# Substitutions in a minibinder against the PKN2 REM-1 domain

The target is the REM-1 domain of serine/threonine-protein kinase N2 (PKN2) from Danio rerio.

Target sequence: DTPKSETRMSTNSNRLAALKKQADIELKVKQGAEDMIQMYSNGSSKDRKLLAAAQQMLQDSKTKIEFIRMQILKASQTSEI

Starting binder sequence: MSAEELLRLIRRLGRRVDRVRKRAARLPVSQAIKDALAEKVEIAELLDKYLNSDDGDLEVAAALFRRLERKFRGAQRELRRQVREARRRAR

A model of the two together, with the target as the first chain:
Amino acid sequence: DTPKSETRMSTNSNRLAALKKQADIELKVKQGAEDMIQMYSNGSSKDRKLLAAAQQMLQDSKTKIEFIRMQILKASQTSEI
Amino acid sequence: MSAEELLRLIRRLGRRVDRVRKRAARLPVSQAIKDALAEKVEIAELLDKYLNSDDGDLEVAAALFRRLERKFRGAQRELRRQVREARRRAR
């Protein structure tokens, strides 16, 4: 029991740490996409294609953040279940 | 990995995506896949500009680059699938 519990807790702890690191990076990516949108939206660039690409990056980042958050929640629940 | 190494990778990927986009323009494939390839060329250009900007973050750019690579591989797979399907229909 104890070896299995410690192994499961250690493996789950490593997964949680990795997921939190992924979330941190993705939050920075989201901010980067927002900065890019502002840069091209304010008339410093008239390239609509680059603006559309930055908007797509933002949308993808939002979706990925939601996914990572659900994975973190799931990992937190399995430590007792 | 240095910013210069990542820039080389981004530019190489962008050229490869653009080459595939140009070839796909002559293939019997959907407009959706043609548009997806064009979008990826634009994303590669955006990453180049981002990494060269004062606000560029190497870790962010690297993460976006790996994501672009993954999406490009998926687009290539879909492109090949559509070409095979079109050839099957043509007998």

All structures and changes in binding described here are computed predictions, not measurements.

## E45->Y

Binder E45, in helix 2, rests against target L50. How does a tyrosine fare in its place?

The candidate ranks worse than the starting design, which remains the parent, the design on which the next candidate is built. No reliable bound arrangement emerges, so contacts cannot explain the result. The ring may simply be too bulky here.

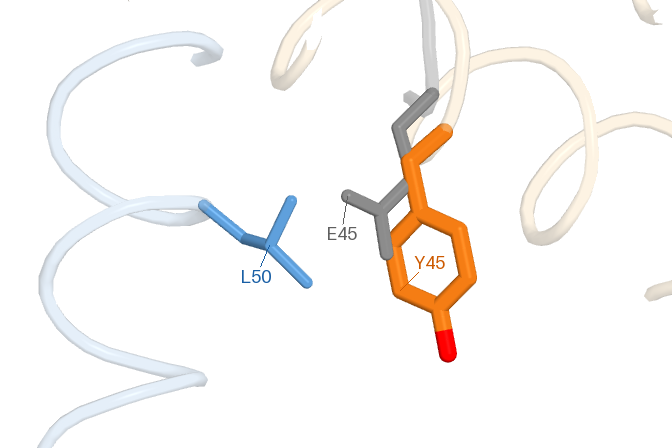
E45->Y beside target L50, with the old side chain in gray, the new one in orange and target residues in blue. Throughout, dashed lines are the polar contacts of just the one model drawn; the text counts only contacts that most of the models share.

## D55->K

Binder D55 lies in a loop and has no lasting contact with the target. What happens when lysine reverses its charge?

This candidate ranks far better and becomes the parent. K55 lies against target D35 and hydrogen bonds to target Q38. Elsewhere, binder Y50 gains target G32, binder S53 gains target M39, and binder E59 trades target I25 for a salt bridge with target K28. A long, positive side chain probably suits the neighborhood of acidic D35 better than a short, negative one.

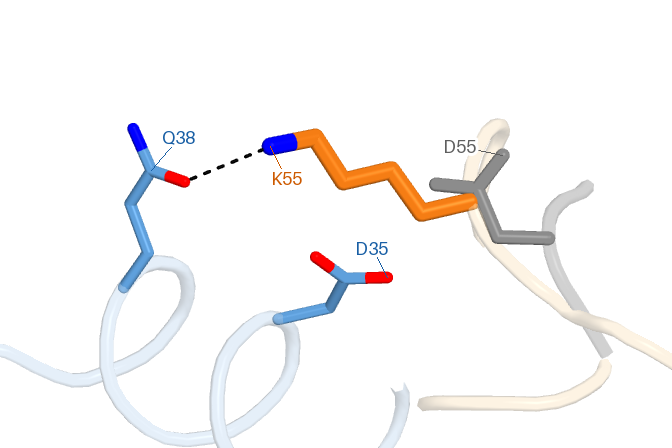
D55->K with target D35 and Q38.

## E42->A and E59->M

Binder E42, in helix 2, forms a salt bridge with target K46 and touches target K49. Binder E59, in helix 3, pairs with target K28. What follows when both become nonpolar?

The pair ranks better, and both substitutions are carried forward. A42 only grazes target K49 and L50, while M59 lies along target K28. Methionine may suit the hydrocarbon stem of that lysine, and exposed salt bridges often contribute little. Neither substitution is tested alone, so the credit cannot be divided.

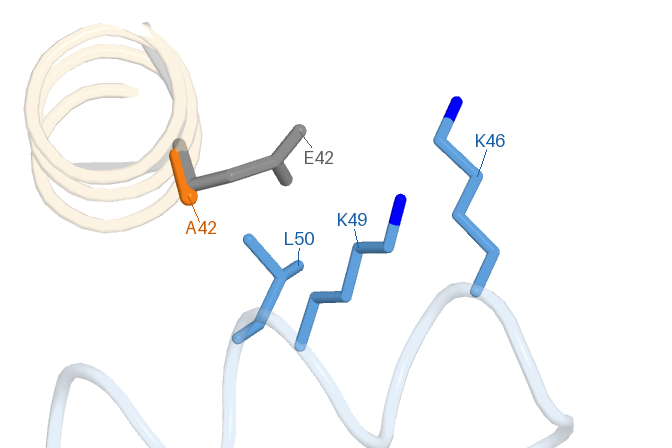
E42->A with target K46, K49 and L50.

## K55->N

In the parent, loop residue K55 leans on target D35. How does a shorter, neutral asparagine compare?

It ranks far worse, so lysine stays. N55 hardly reaches D35, and helix 2 contacts shift: binder I43, E45 and L46 lose target M57, L50 and A53, respectively. New contacts, including a salt bridge from binder D57 to target K28, do not compensate. Since both aspartate and asparagine trail lysine, position 55 probably needs reach, positive charge or both.

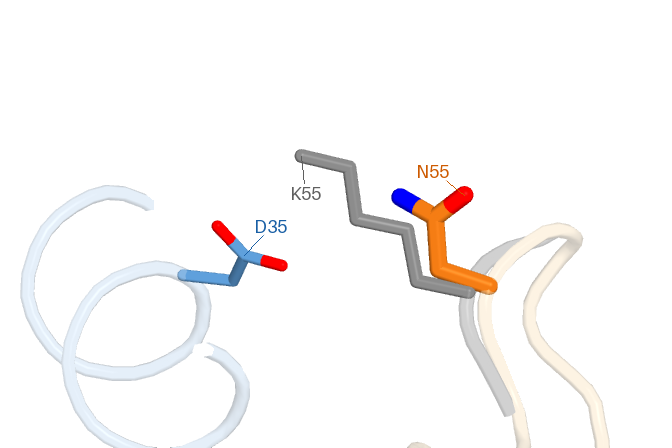
K55->N near target D35, with the parent superimposed on the candidate's pose.

## K40->G and K71->A

Binder K40, in helix 2, has no consistent target partner, whereas K71, in helix 3, forms a salt bridge with target D60. What is the effect of replacing both lysines?

The ranking is about the same, and the parent is kept. Neither G40 nor A71 engages the target, but binder A42 settles against target K49, and the binder's own K49 pairs with target D47. The bridge to D60 appears dispensable, although these gains could mask a cost.

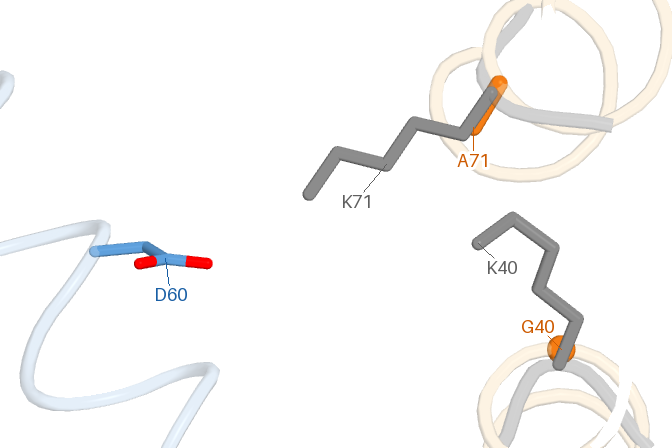
K71->A and K40->G, with target D60.

## V60->H

Binder V60, in helix 3, sits against target K28 and V29. What does a histidine ring do here?

Histidine ranks far worse and is dropped. H60 keeps K28 but leaves V29, touching target Q31 and G32 and hydrogen bonding to target Q31 and D35. Helix 2 contacts also rearrange, with binder L46 losing target A53 and A54. The larger, polar side chain probably disturbs a close nonpolar fit, at a cost that new hydrogen bonds do not repay.

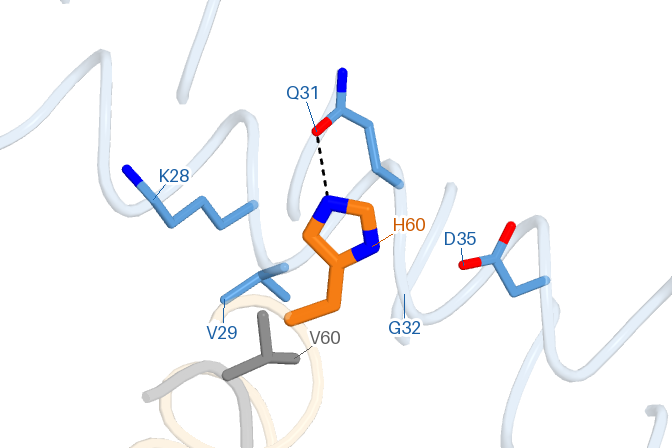
V60->H with target K28, V29, Q31, G32 and D35.

## V60->Q

Glutamine is more flexible than histidine. How does it fare in place of binder V60, against target K28 and V29?

It too ranks far worse than the parent, and valine is retained. The prediction gives no dependable placement from which to read contacts. Taken together, the two substitutions suggest that this site prefers a compact, nonpolar side chain.

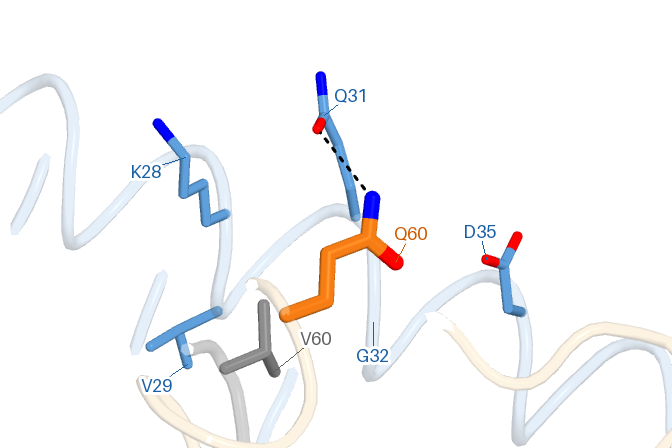
V60->Q with target K28, V29, Q31, G32 and D35.

## R66->E

Binder R66, in helix 3, makes no persistent contact with the target. Does reversing its charge matter?

The candidate ranks about level with the parent and is not adopted. E66 also stays clear of the target. Unlike the reversal at position 55, this one brings no partner within reach, which probably explains the lack of effect.

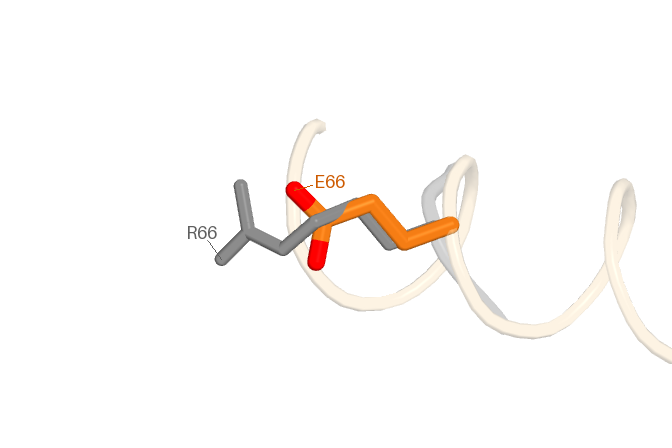
R66->E, with no target residue near enough to draw.

## Y50->W and R66->E

Binder Y50, in helix 2, covers target G32 and M36, while R66 has no target partner. What results from combining tryptophan at 50 with glutamate at 66?

The combination ranks worse, leaving the parent in place. W50 keeps G32 and M36 and adds target M39, while E66 remains out of contact. However, binder L46 loses target M57, and binder K71 approaches the like-charged target K64. Because R66->E alone changes little, tryptophan is the likely cause, perhaps because its larger ring unsettles the neighboring packing.

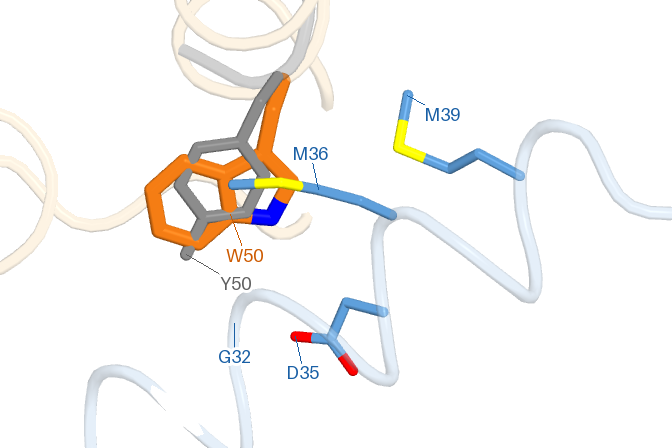
Y50->W with target G32, D35, M36 and M39.

## I43->A

Binder I43, in helix 2, presses on target M57. What happens when it is trimmed to alanine?

The trimmed candidate ranks better and becomes the parent. A43 only brushes target A53 and M57, but binder L47 now reaches M57, and binder A42 meets target K49. Removing bulk may let helix 2 seat more comfortably, with a neighbor taking over the contact.

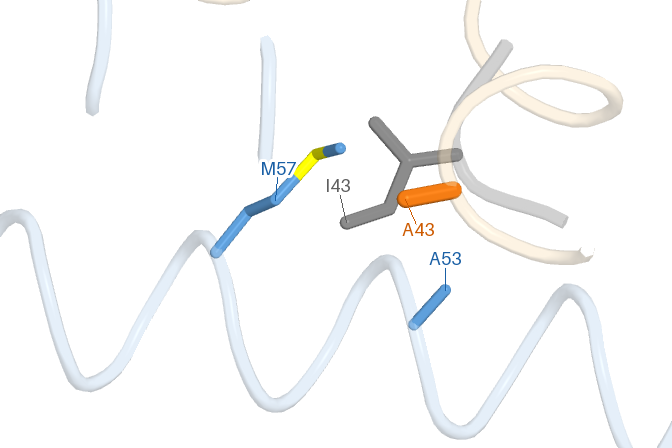
I43->A with target A53 and M57.

## E39->G

Binder E39, in helix 2, has no regular contact with the target. How does glycine compare?

There is essentially no change in rank, and glutamate stays. G39 finds no partner either. Binder K55 gains a hydrogen bond to target Q38 and binder M59 touches target I25, while binder L46 loses target L50. Glycine often destabilizes helices, but no net penalty shows here.

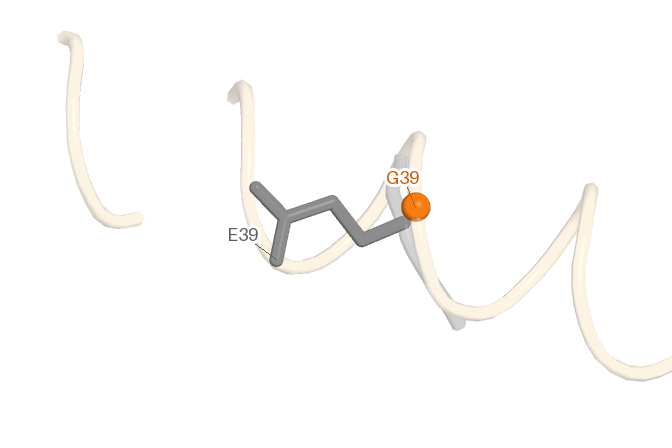
E39->G, with no target residue close enough to show.

## L51->W and M59->Q

Binder L51, in helix 2, has no stable target contact, and M59, in helix 3, lies along target K28. What do tryptophan at 51 and glutamine at 59 do together?

Together they rank worse, and neither is kept. W51 does not engage the target, while Q59 hydrogen bonds to K28. Binder L47 loses target M57, and target M39 passes from binder S53 to binder K55. Position 59 may favor nonpolar packing over polar pairing, consistent with the earlier E59->M candidate, but the bulky tryptophan could also be responsible.

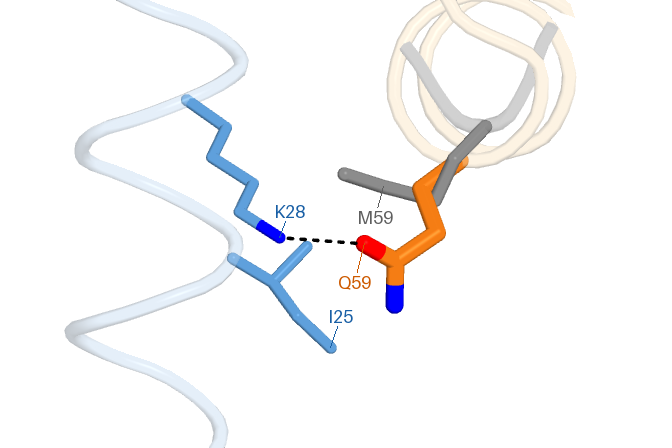
M59->Q with target I25 and K28.

## L46->Y and K49->M

In helix 2, binder L46 nestles among target M36, Y40, L50, A53, A54 and M57, and binder K49 touches target Y40 and L50. How does the design fare with tyrosine at 46 and methionine at 49?

It ranks far worse, and the parent stands. The bound arrangement is too uncertain to assign new contacts. A plausible explanation is that tyrosine, with its broad ring and polar hydroxyl, does not fit the largely nonpolar patch that leucine occupies. A contribution from K49->M cannot be excluded.

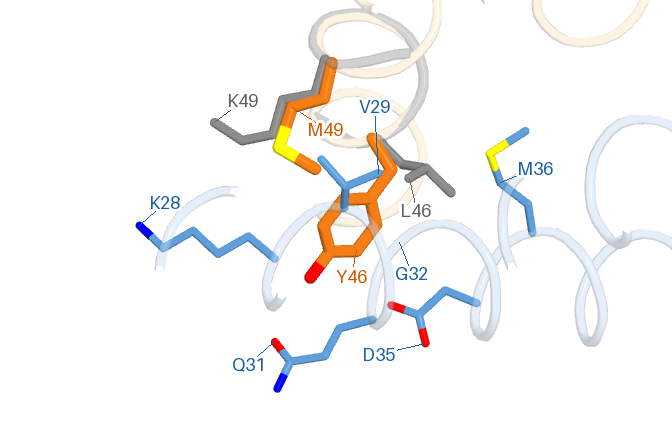
L46->Y and K49->M, with the parent superimposed on the candidate's pose and target K28, V29, Q31, G32, D35 and M36 drawn.

## S53->N

Binder S53, in the loop, touches target M39. What changes with the somewhat larger asparagine?

The candidate ranks slightly worse, so serine remains. N53 still touches M39, binder Y50 now reaches it too, and binder M59 gains target I25. Binder K55, however, loses target D35, which may account for the small decline.

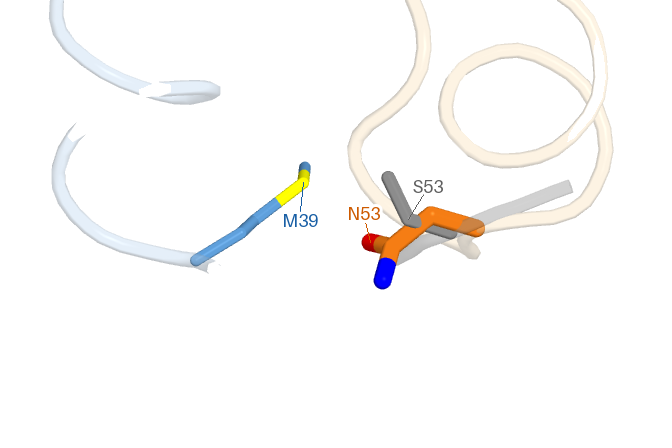
S53->N with target M39.

## What this target wants from a binder

The best design overall carries E42->A, I43->A, D55->K and E59->M. It ranks far better than the start, and its interface is predicted with confidence.

Final binder sequence: MSAEELLRLIRRLGRRVDRVRKRAARLPVSQAIKDALAEKVAAAELLDKYLNSDKGDLMVAAALFRRLERKFRGAQRELRRQVREARRRAR

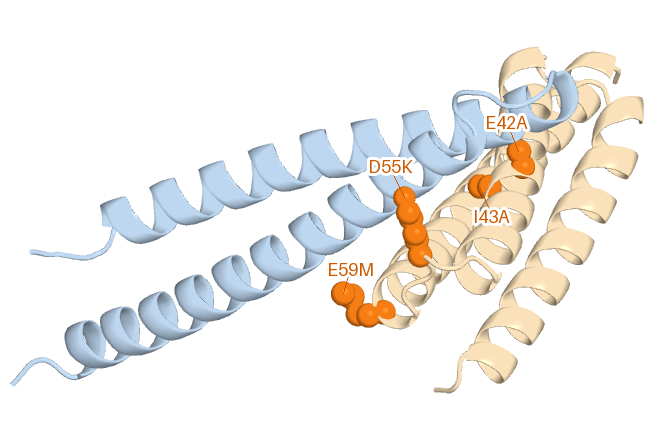
The final complex, with the target in pale blue, the binder in pale orange and the side chains that differ from the start as orange spheres.

The predictions favor a closely fitted nonpolar center. Binder L46 occupies the patch around target M36, Y40, A54 and M57, flanked by binder L47 on M57 and binder Y50 on target G32 and M36. From helix 3, binder V60 and L64 cover target V29. Valine is preferred to the larger polar residues tried at 60, and tyrosine appears preferable to tryptophan at 50. The roles of L47 and L64 rest on modelled contacts alone.

Around that center, the predictions favor a long, positive side chain at binder position 55 near target D35, a small one at 43, glutamate over tyrosine at 45 and, narrowly, serine over asparagine at 53. Alanine at 42 and methionine at 59 are favored as a pair. Salt bridges at the edges seem less important, and the changes tried at binder positions 39 and 66 make little difference.

The predictions argue against shortening and neutralizing binder K55, and against extra bulk at 45, 50, 60 and probably 46. Added contacts or hydrogen bonds do not ensure stronger predicted binding, especially when existing packing is lost in exchange.